The target is a DUF4143 domain-containing protein from Lactobacillus, possibly just one domain of it. Its site is a largely helical, nonpolar surface bordered by loops bearing charged side chains.

Target sequence: MNGILESLLMYEAKPYDIHGREIVRSNSKYYVVDPGLRQLLLPDYQEDYGHIIENIVYLELKRRYLNVYVGQTSKLEVDFVALNNRNETRYFQVALTTLDENVLARELRPLKEIRDSYPKYLLTMDTFNKDANYDGIQKKNILDWLLEKD

Starting design, an 80-residue minibinder: MSSEEEEIKKEIKEYLAKLSDFFDEREEYSPDFYQALLILFRIFRKEAFEEIKNILDKEMIEEFEKEADDFEEKILEKIS

Backbone model:
């Protein structure tokens, strides 16, 4: 694959140590710059809504925040860590659905490991319990989140 | 009808209002944003809305599908 072409088509989300507040030397994640291009280049993933949704959330976070990383605690990954221009932090977990209690617990666990009081969000496509709050972790429907006025 | 069914109907009406008003006095977004919105909205229609259609009456389903079709058409106009 042409490395120059790949850098024009992909964003790099660097891994971020949440406790240390620093970028680390583990593997990055990559997200397609253009969501339409993603569907053309990766047609085998059309039924994998989880990856499609994760990529779209990444693109929206890049629009809203100065920096967006993949978060790490000592044991778990956090889907996204976003920093604004004042280095104020927001944390995000993304799932298609969390109506199954076991899935919900699994998605909440990385956010519960974070000890600071910065806002923490669970983004899903759920239409039920869409505004739930789990000990300070705020659930939001992704479509509602995209449609929020700035 | 049950309290669950009433909450679902309330949420659908809230979504219909959001769809109807989305383009009113909004800042223009990039074509990439509108393409992402379209992809997510189609996932919502195919996965999330389908799970609750059995609870909705025929008139609510028809109203949602009409408003959803109009919403997608408006998004497509912004992409091109």
């Amino acid at each position: 694959m042409n490395g120059i072409l790949e850098s024009l088509l992909m964003y790099e989300a660097k891994p971020y140590d949440i406790h240390g507040r620093e970028i680390v030397r583990s593997n990055s994640k990559y997200y397609v710059v253009d969501p339409g291009l993603r569907q053309l280049l990766l047609p085998d993933y059309q039924e994998d809504y989880g990856h499609i949704i994760e990529n779209i959330v990444y693109l929206e976070l890049k629009r809203r925040y100065l920096n967006v990383y993949v978060g790490q605690t000592s044991k778990l990954e956090v889907d996204f860590v976003a920093l604004n221009n004042r280095n104020e932090t927001r944390y995000f977990q993304v799932a298609l659905t969390t109506l199954d209690e076991n899935v919900l617990a699994r998605e909440l666990r990385p956010l519960k490991e974070i000890r600071d009081s910065y806002p923490k969000y669970l983004l899903t496509m759920d239409t039920f319990n869409k505004d739930a709050n789990y000990d300070g972790i705020q659930k939001k429907n992704i479509l509602d989140w995209l449609l929020e006025k700035d | 009808m049950s309290s669950e069914e009433e909450e679902i109907k309330k949420e659908i009406k809230e979504y219909l209002a959001k769809l109807s008003d989305f383009f009113d006095e909004r800042e223009e977004y990039s074509p990439d944003f509108y393409q992402a919105l379209l992809i997510l909205f189609r996932i919502f229609r195919k996965e999330a809305f389908e799970e609750i259609k059995n609870i909705l009456d025929k008139e609510m389903i028809e109203e949602f599908e009409k408003e959803a079709d109009d919403f997608e058409e408006k998004i497509l106009e912004k992409i091109s």

The binder's second helix lies across target Pro35, Ile56, Leu143 and Leu146, while its first helix runs past target Phe128, Lys130 and Asp144. All structures and binding outcomes here are computed, and none has been measured. Each candidate is made from, and compared with, the best design so far, called the parent.

The first candidate, F33Y, adds a hydroxyl to a second-helix ring resting on target Leu146. The swap makes predicted binding weaker. The variant cannot be placed reliably, so contacts offer no explanation.

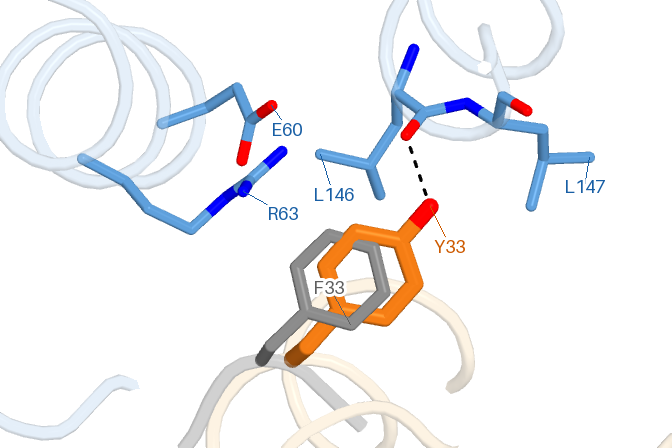
F33Y near target Glu60, Arg63, Leu146 and Leu147, with the old side chain gray, the new one orange and target residues blue. These views use one predicted model apiece and draw its polar contacts as dashes; only those that persist from model to model count as bonds in the text.

Q35E puts a charge on a second-helix glutamine touching target Pro35 and Gly36. For this variant, computed binding strength holds about level. Glu35 hydrogen-bonds to the backbone of target Gly36 but sits near target Asp34, where repulsion may cancel the benefit.

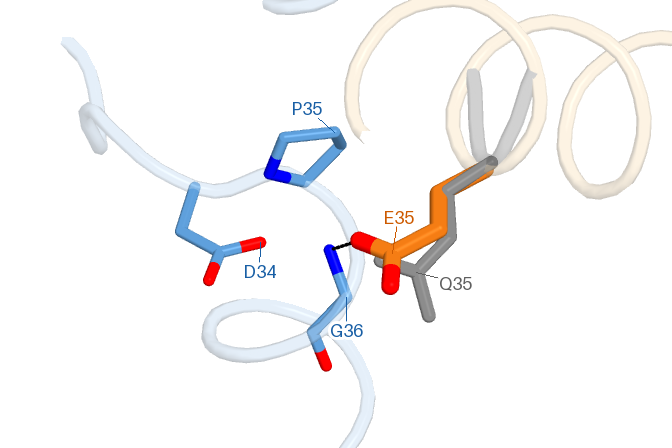
Q35E beside target Asp34, Pro35 and Gly36.

A36S alters a second-helix alanine tucked against target Pro35 and Ile56. This binder is predicted to hold the target more tightly and becomes the parent. Ser36 keeps only the Ile56 contact, while binder Lys18 gains target Leu147 and binder Ile43 loses target Ile53. Serine seems small enough to fit, but the contacts do not explain the gain.

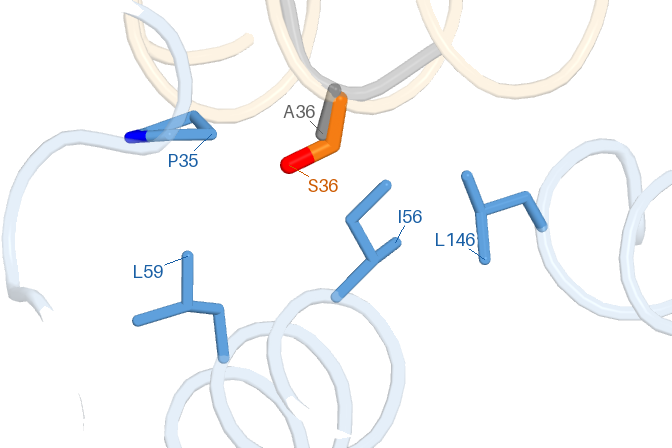
A36S with target Pro35, Ile56, Leu59 and Leu146.

L37P replaces a second-helix leucine lying against target Leu146 and Leu147. In the model, the variant performs far worse than the parent. No dependable bound arrangement emerges; proline probably disrupts the helix as well as removing nonpolar bulk.

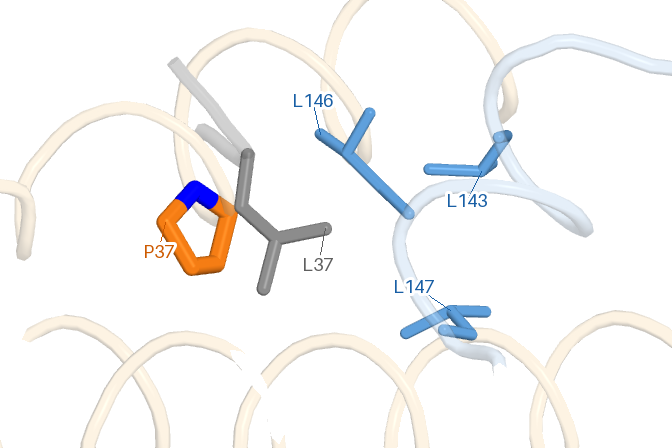
L37P laid onto the parent's pose, near target Leu143, Leu146 and Leu147.

D32W replaces a second-helix aspartate that touches target Pro35 and sits near the like-charged target Asp34. With it in place, the target is expected to be engaged about as well as by the parent. Trp32 spreads over target Val33, Asp34 and Pro35, so extra contact and charge relief here are apparently not enough.

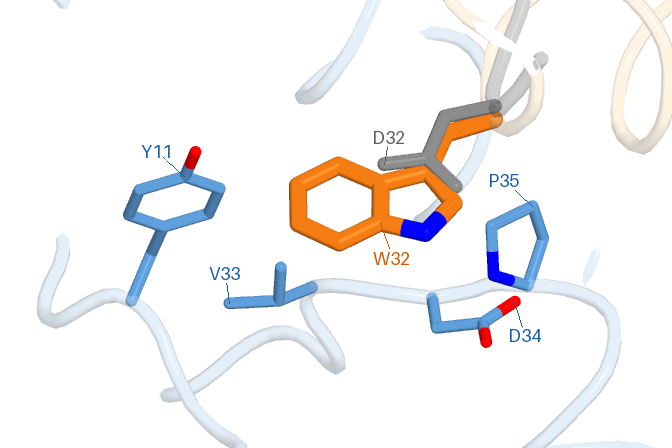
D32W beside target Val33, Asp34 and Pro35.

S36F puts a ring where the parent's serine meets target Ile56. The swap makes predicted binding far weaker. Phe36 reaches target Pro35, Ile52, Asn55, Ile56 and Leu59, but binder Leu37 loses target Leu146 and Leu147, and binder Ile39 loses target Ile56. The ring likely props the helix away from its seat.

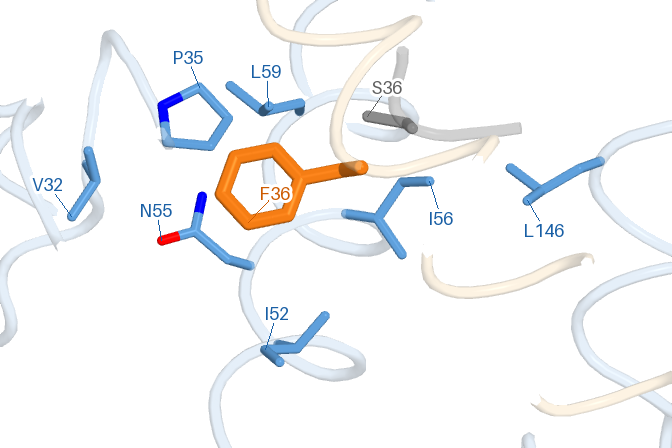
S36F among target Pro35, Ile52, Asn55, Ile56 and Leu59.

F71W enlarges a third-helix residue that only grazes target Leu147. For this variant, modelled binding strength stays much the same. Trp71 makes no lasting target contact, and the new contacts of binder Tyr15 with target Asn141 and Asp144 may be offset by losses elsewhere.

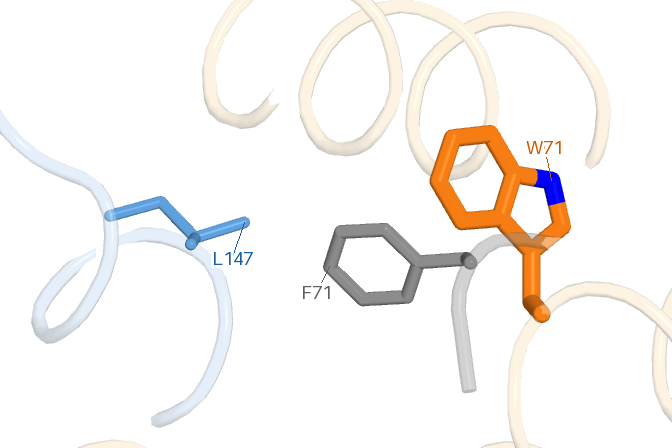
F71W near target Leu147.

R26H changes a loop arginine that hydrogen-bonds to the backbone of target Leu147 and leans on target Lys149. This binder is predicted to hold the target more loosely. His26 has no consistent partner there, probably because it lacks arginine's reach.

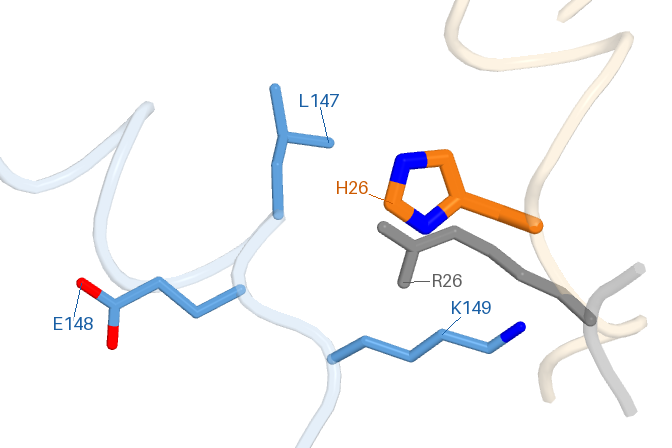
R26H with target Leu147, Glu148 and Lys149.

F44V trims a second-helix ring that covers target Thr127 and Leu143. Against the target, the variant is computed to perform worse than the parent. Val44 touches target Met125 instead, and binder Leu37 and Ile39 lose nonpolar contacts, suggesting that the ring helps seat the whole helix.

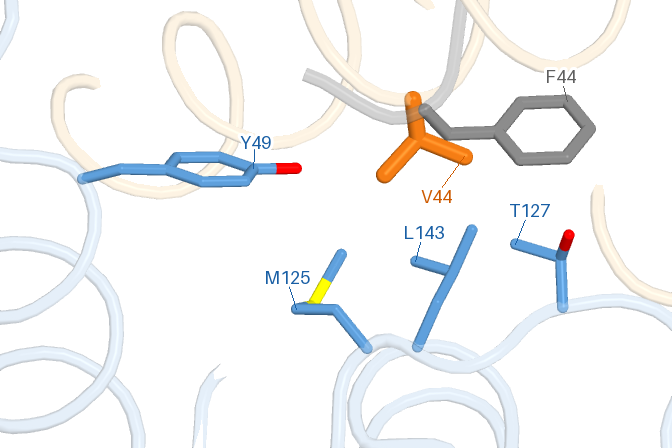
F44V among target Tyr49, Met125, Thr127 and Leu143.

F71R brings a charge to the third-helix position that brushes target Leu147. With it in place, predicted engagement is far worse than the parent's. The model finds no reliable placement. Since tryptophan is tolerated here, an aromatic residue may be supporting the binder's own core.

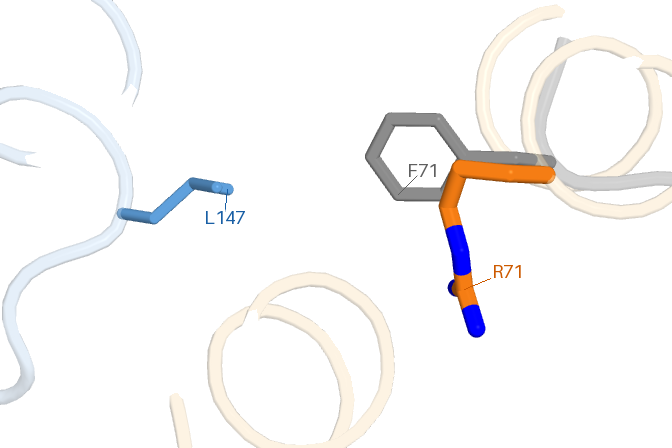
F71R laid onto the parent's pose, near target Leu147.

Y15M exchanges a first-helix tyrosine resting on target Leu143 for a flexible, nonpolar chain. The swap makes predicted binding stronger and joins A36S in the parent. Met15 keeps the Leu143 contact, and binder Glu11 gains a salt bridge to target Lys130, although binder Lys18 also nears that positive charge. The slimmer side chain may let the helix settle better.

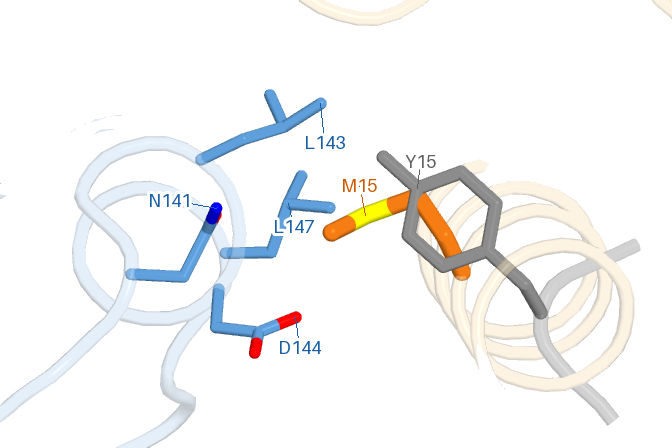
Y15M with target Asn141, Leu143, Asp144 and Leu147.

The next candidate combines D32I, F33Y and E47L along the second helix. In the parent, Asp32 touches target Pro35, Phe33 touches target Leu146, and binder Glu47 has no stable target partner. Computed binding strength grows, and all three swaps are carried forward. Ile32 lies against target Asp34 and Pro35, and Leu47 skims target Leu96 and Met125. Tyr33 contacts target Arg63 and Leu146 and hydrogen-bonds to the latter's backbone. No single swap can take the credit, and because F33Y alone scores worse in the starting design, its effect may depend on the surrounding residues.

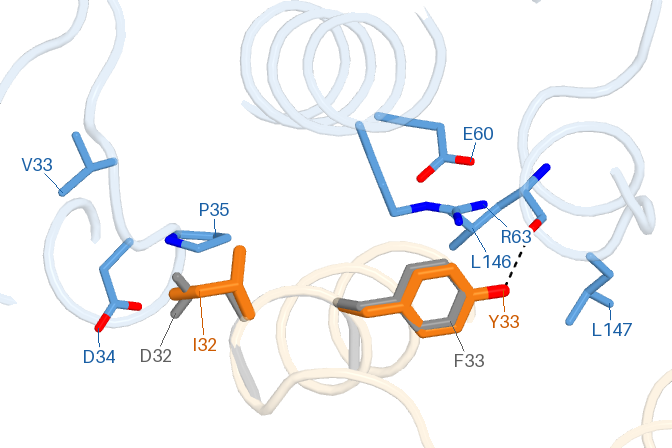
F33Y and D32I with target Asp34, Pro35, Arg63 and Leu146.

L47D returns an acid to the binder position skimming target Leu96 and Met125. This binder is predicted to hold the target much as the parent does. Asp47 makes no persistent contact, and binder Lys46 loses its hydrogen bond to target Tyr49. The leucine therefore seems to contribute little.

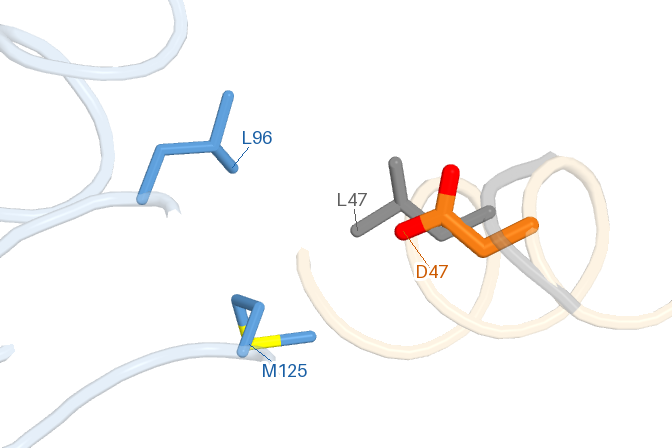
L47D near target Leu96 and Met125.

E7M removes the charge from a first-helix residue touching target Phe128. In the model, the variant performs on par with the parent. Met7 meets the same ring, suggesting that either long side chain will serve.

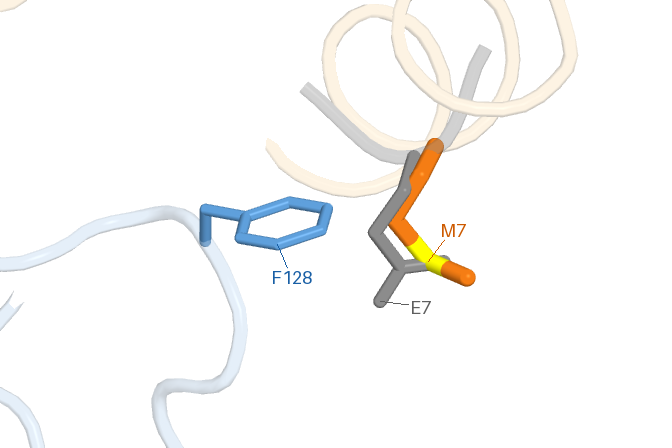
E7M beside target Phe128.

E4D, Y33H and L37A arrive together. In the parent, first-helix Glu4 touches target Phe128, Tyr33 engages target Arg63 and Leu146, and Leu37 covers target Leu146 and Leu147. With these swaps in place, the target is expected to be engaged far worse than by the parent. Asp4 loses steady contact, and His33 keeps its hold on target Leu146 while trading target Arg63 for a hydrogen bond to target Glu60. Ala37 scarcely reaches the target's leucines. Lost packing there is a plausible cause, though the swaps are not tested separately.

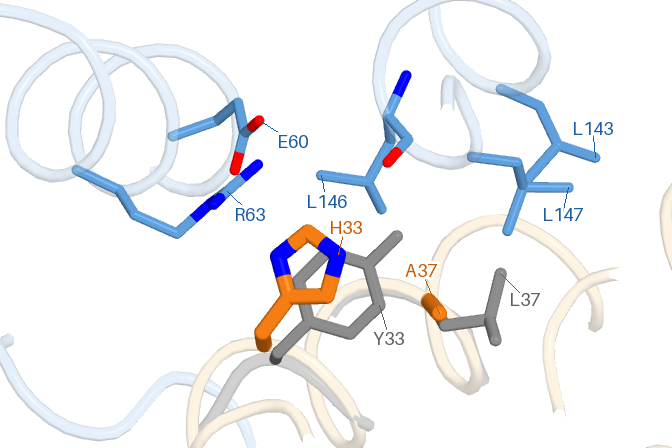
Y33H and L37A with target Glu60, Arg63, Leu143, Leu146 and Leu147.

E11G removes a first-helix side chain that forms a salt bridge with target Lys130 but lies near target Asp131. The swap leaves predicted binding about the same. Gly11 hardly meets that lysine, so attraction and repulsion may be disappearing together.

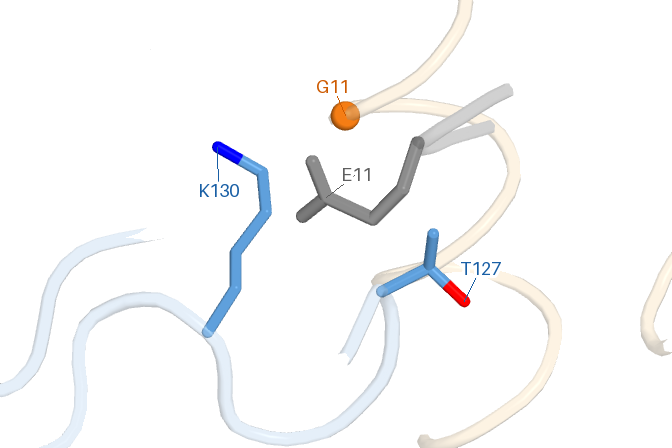
E11G near target Thr127 and Lys130.

The best design overall carries Y15M, D32I, F33Y, A36S and E47L. It has a confidently modelled interface and is predicted to bind far better than the start.

Final sequence: MSSEEEEIKKEIKEMLAKLSDFFDEREEYSPIYYQSLLILFRIFRKLAFEEIKNILDKEMIEEFEKEADDFEEKILEKIS

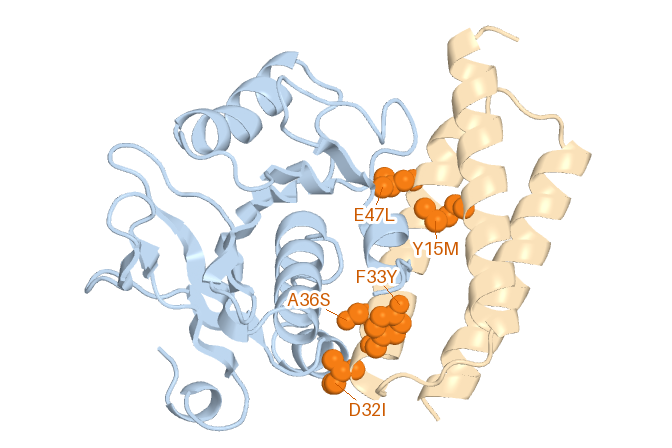
The final complex, with the target pale blue, the binder pale orange and side chains that differ from the start as orange spheres.

The predictions favor a closely seated, largely nonpolar second helix. Binder Leu37 covers target Leu146 and Leu147, and the large ring of Phe44 covers target Thr127 and Leu143. Between them, binder Ile39 and Leu40, never varied, rest on target Ile56. Binder position 36 does best small, with serine preferred to alanine, while Tyr33 is favored only in a combination that includes Ile32.

Elsewhere on the binder, the predictions prefer methionine to tyrosine at 15, against target Leu143, arginine to histidine at 26, and an aromatic residue at 71. Binder positions 7, 11, 32, 35 and 47 tolerate the single swaps tried. The changes to avoid are bulk at 36, proline and probably alanine at 37, a small side chain at 44 and a positive charge at 71.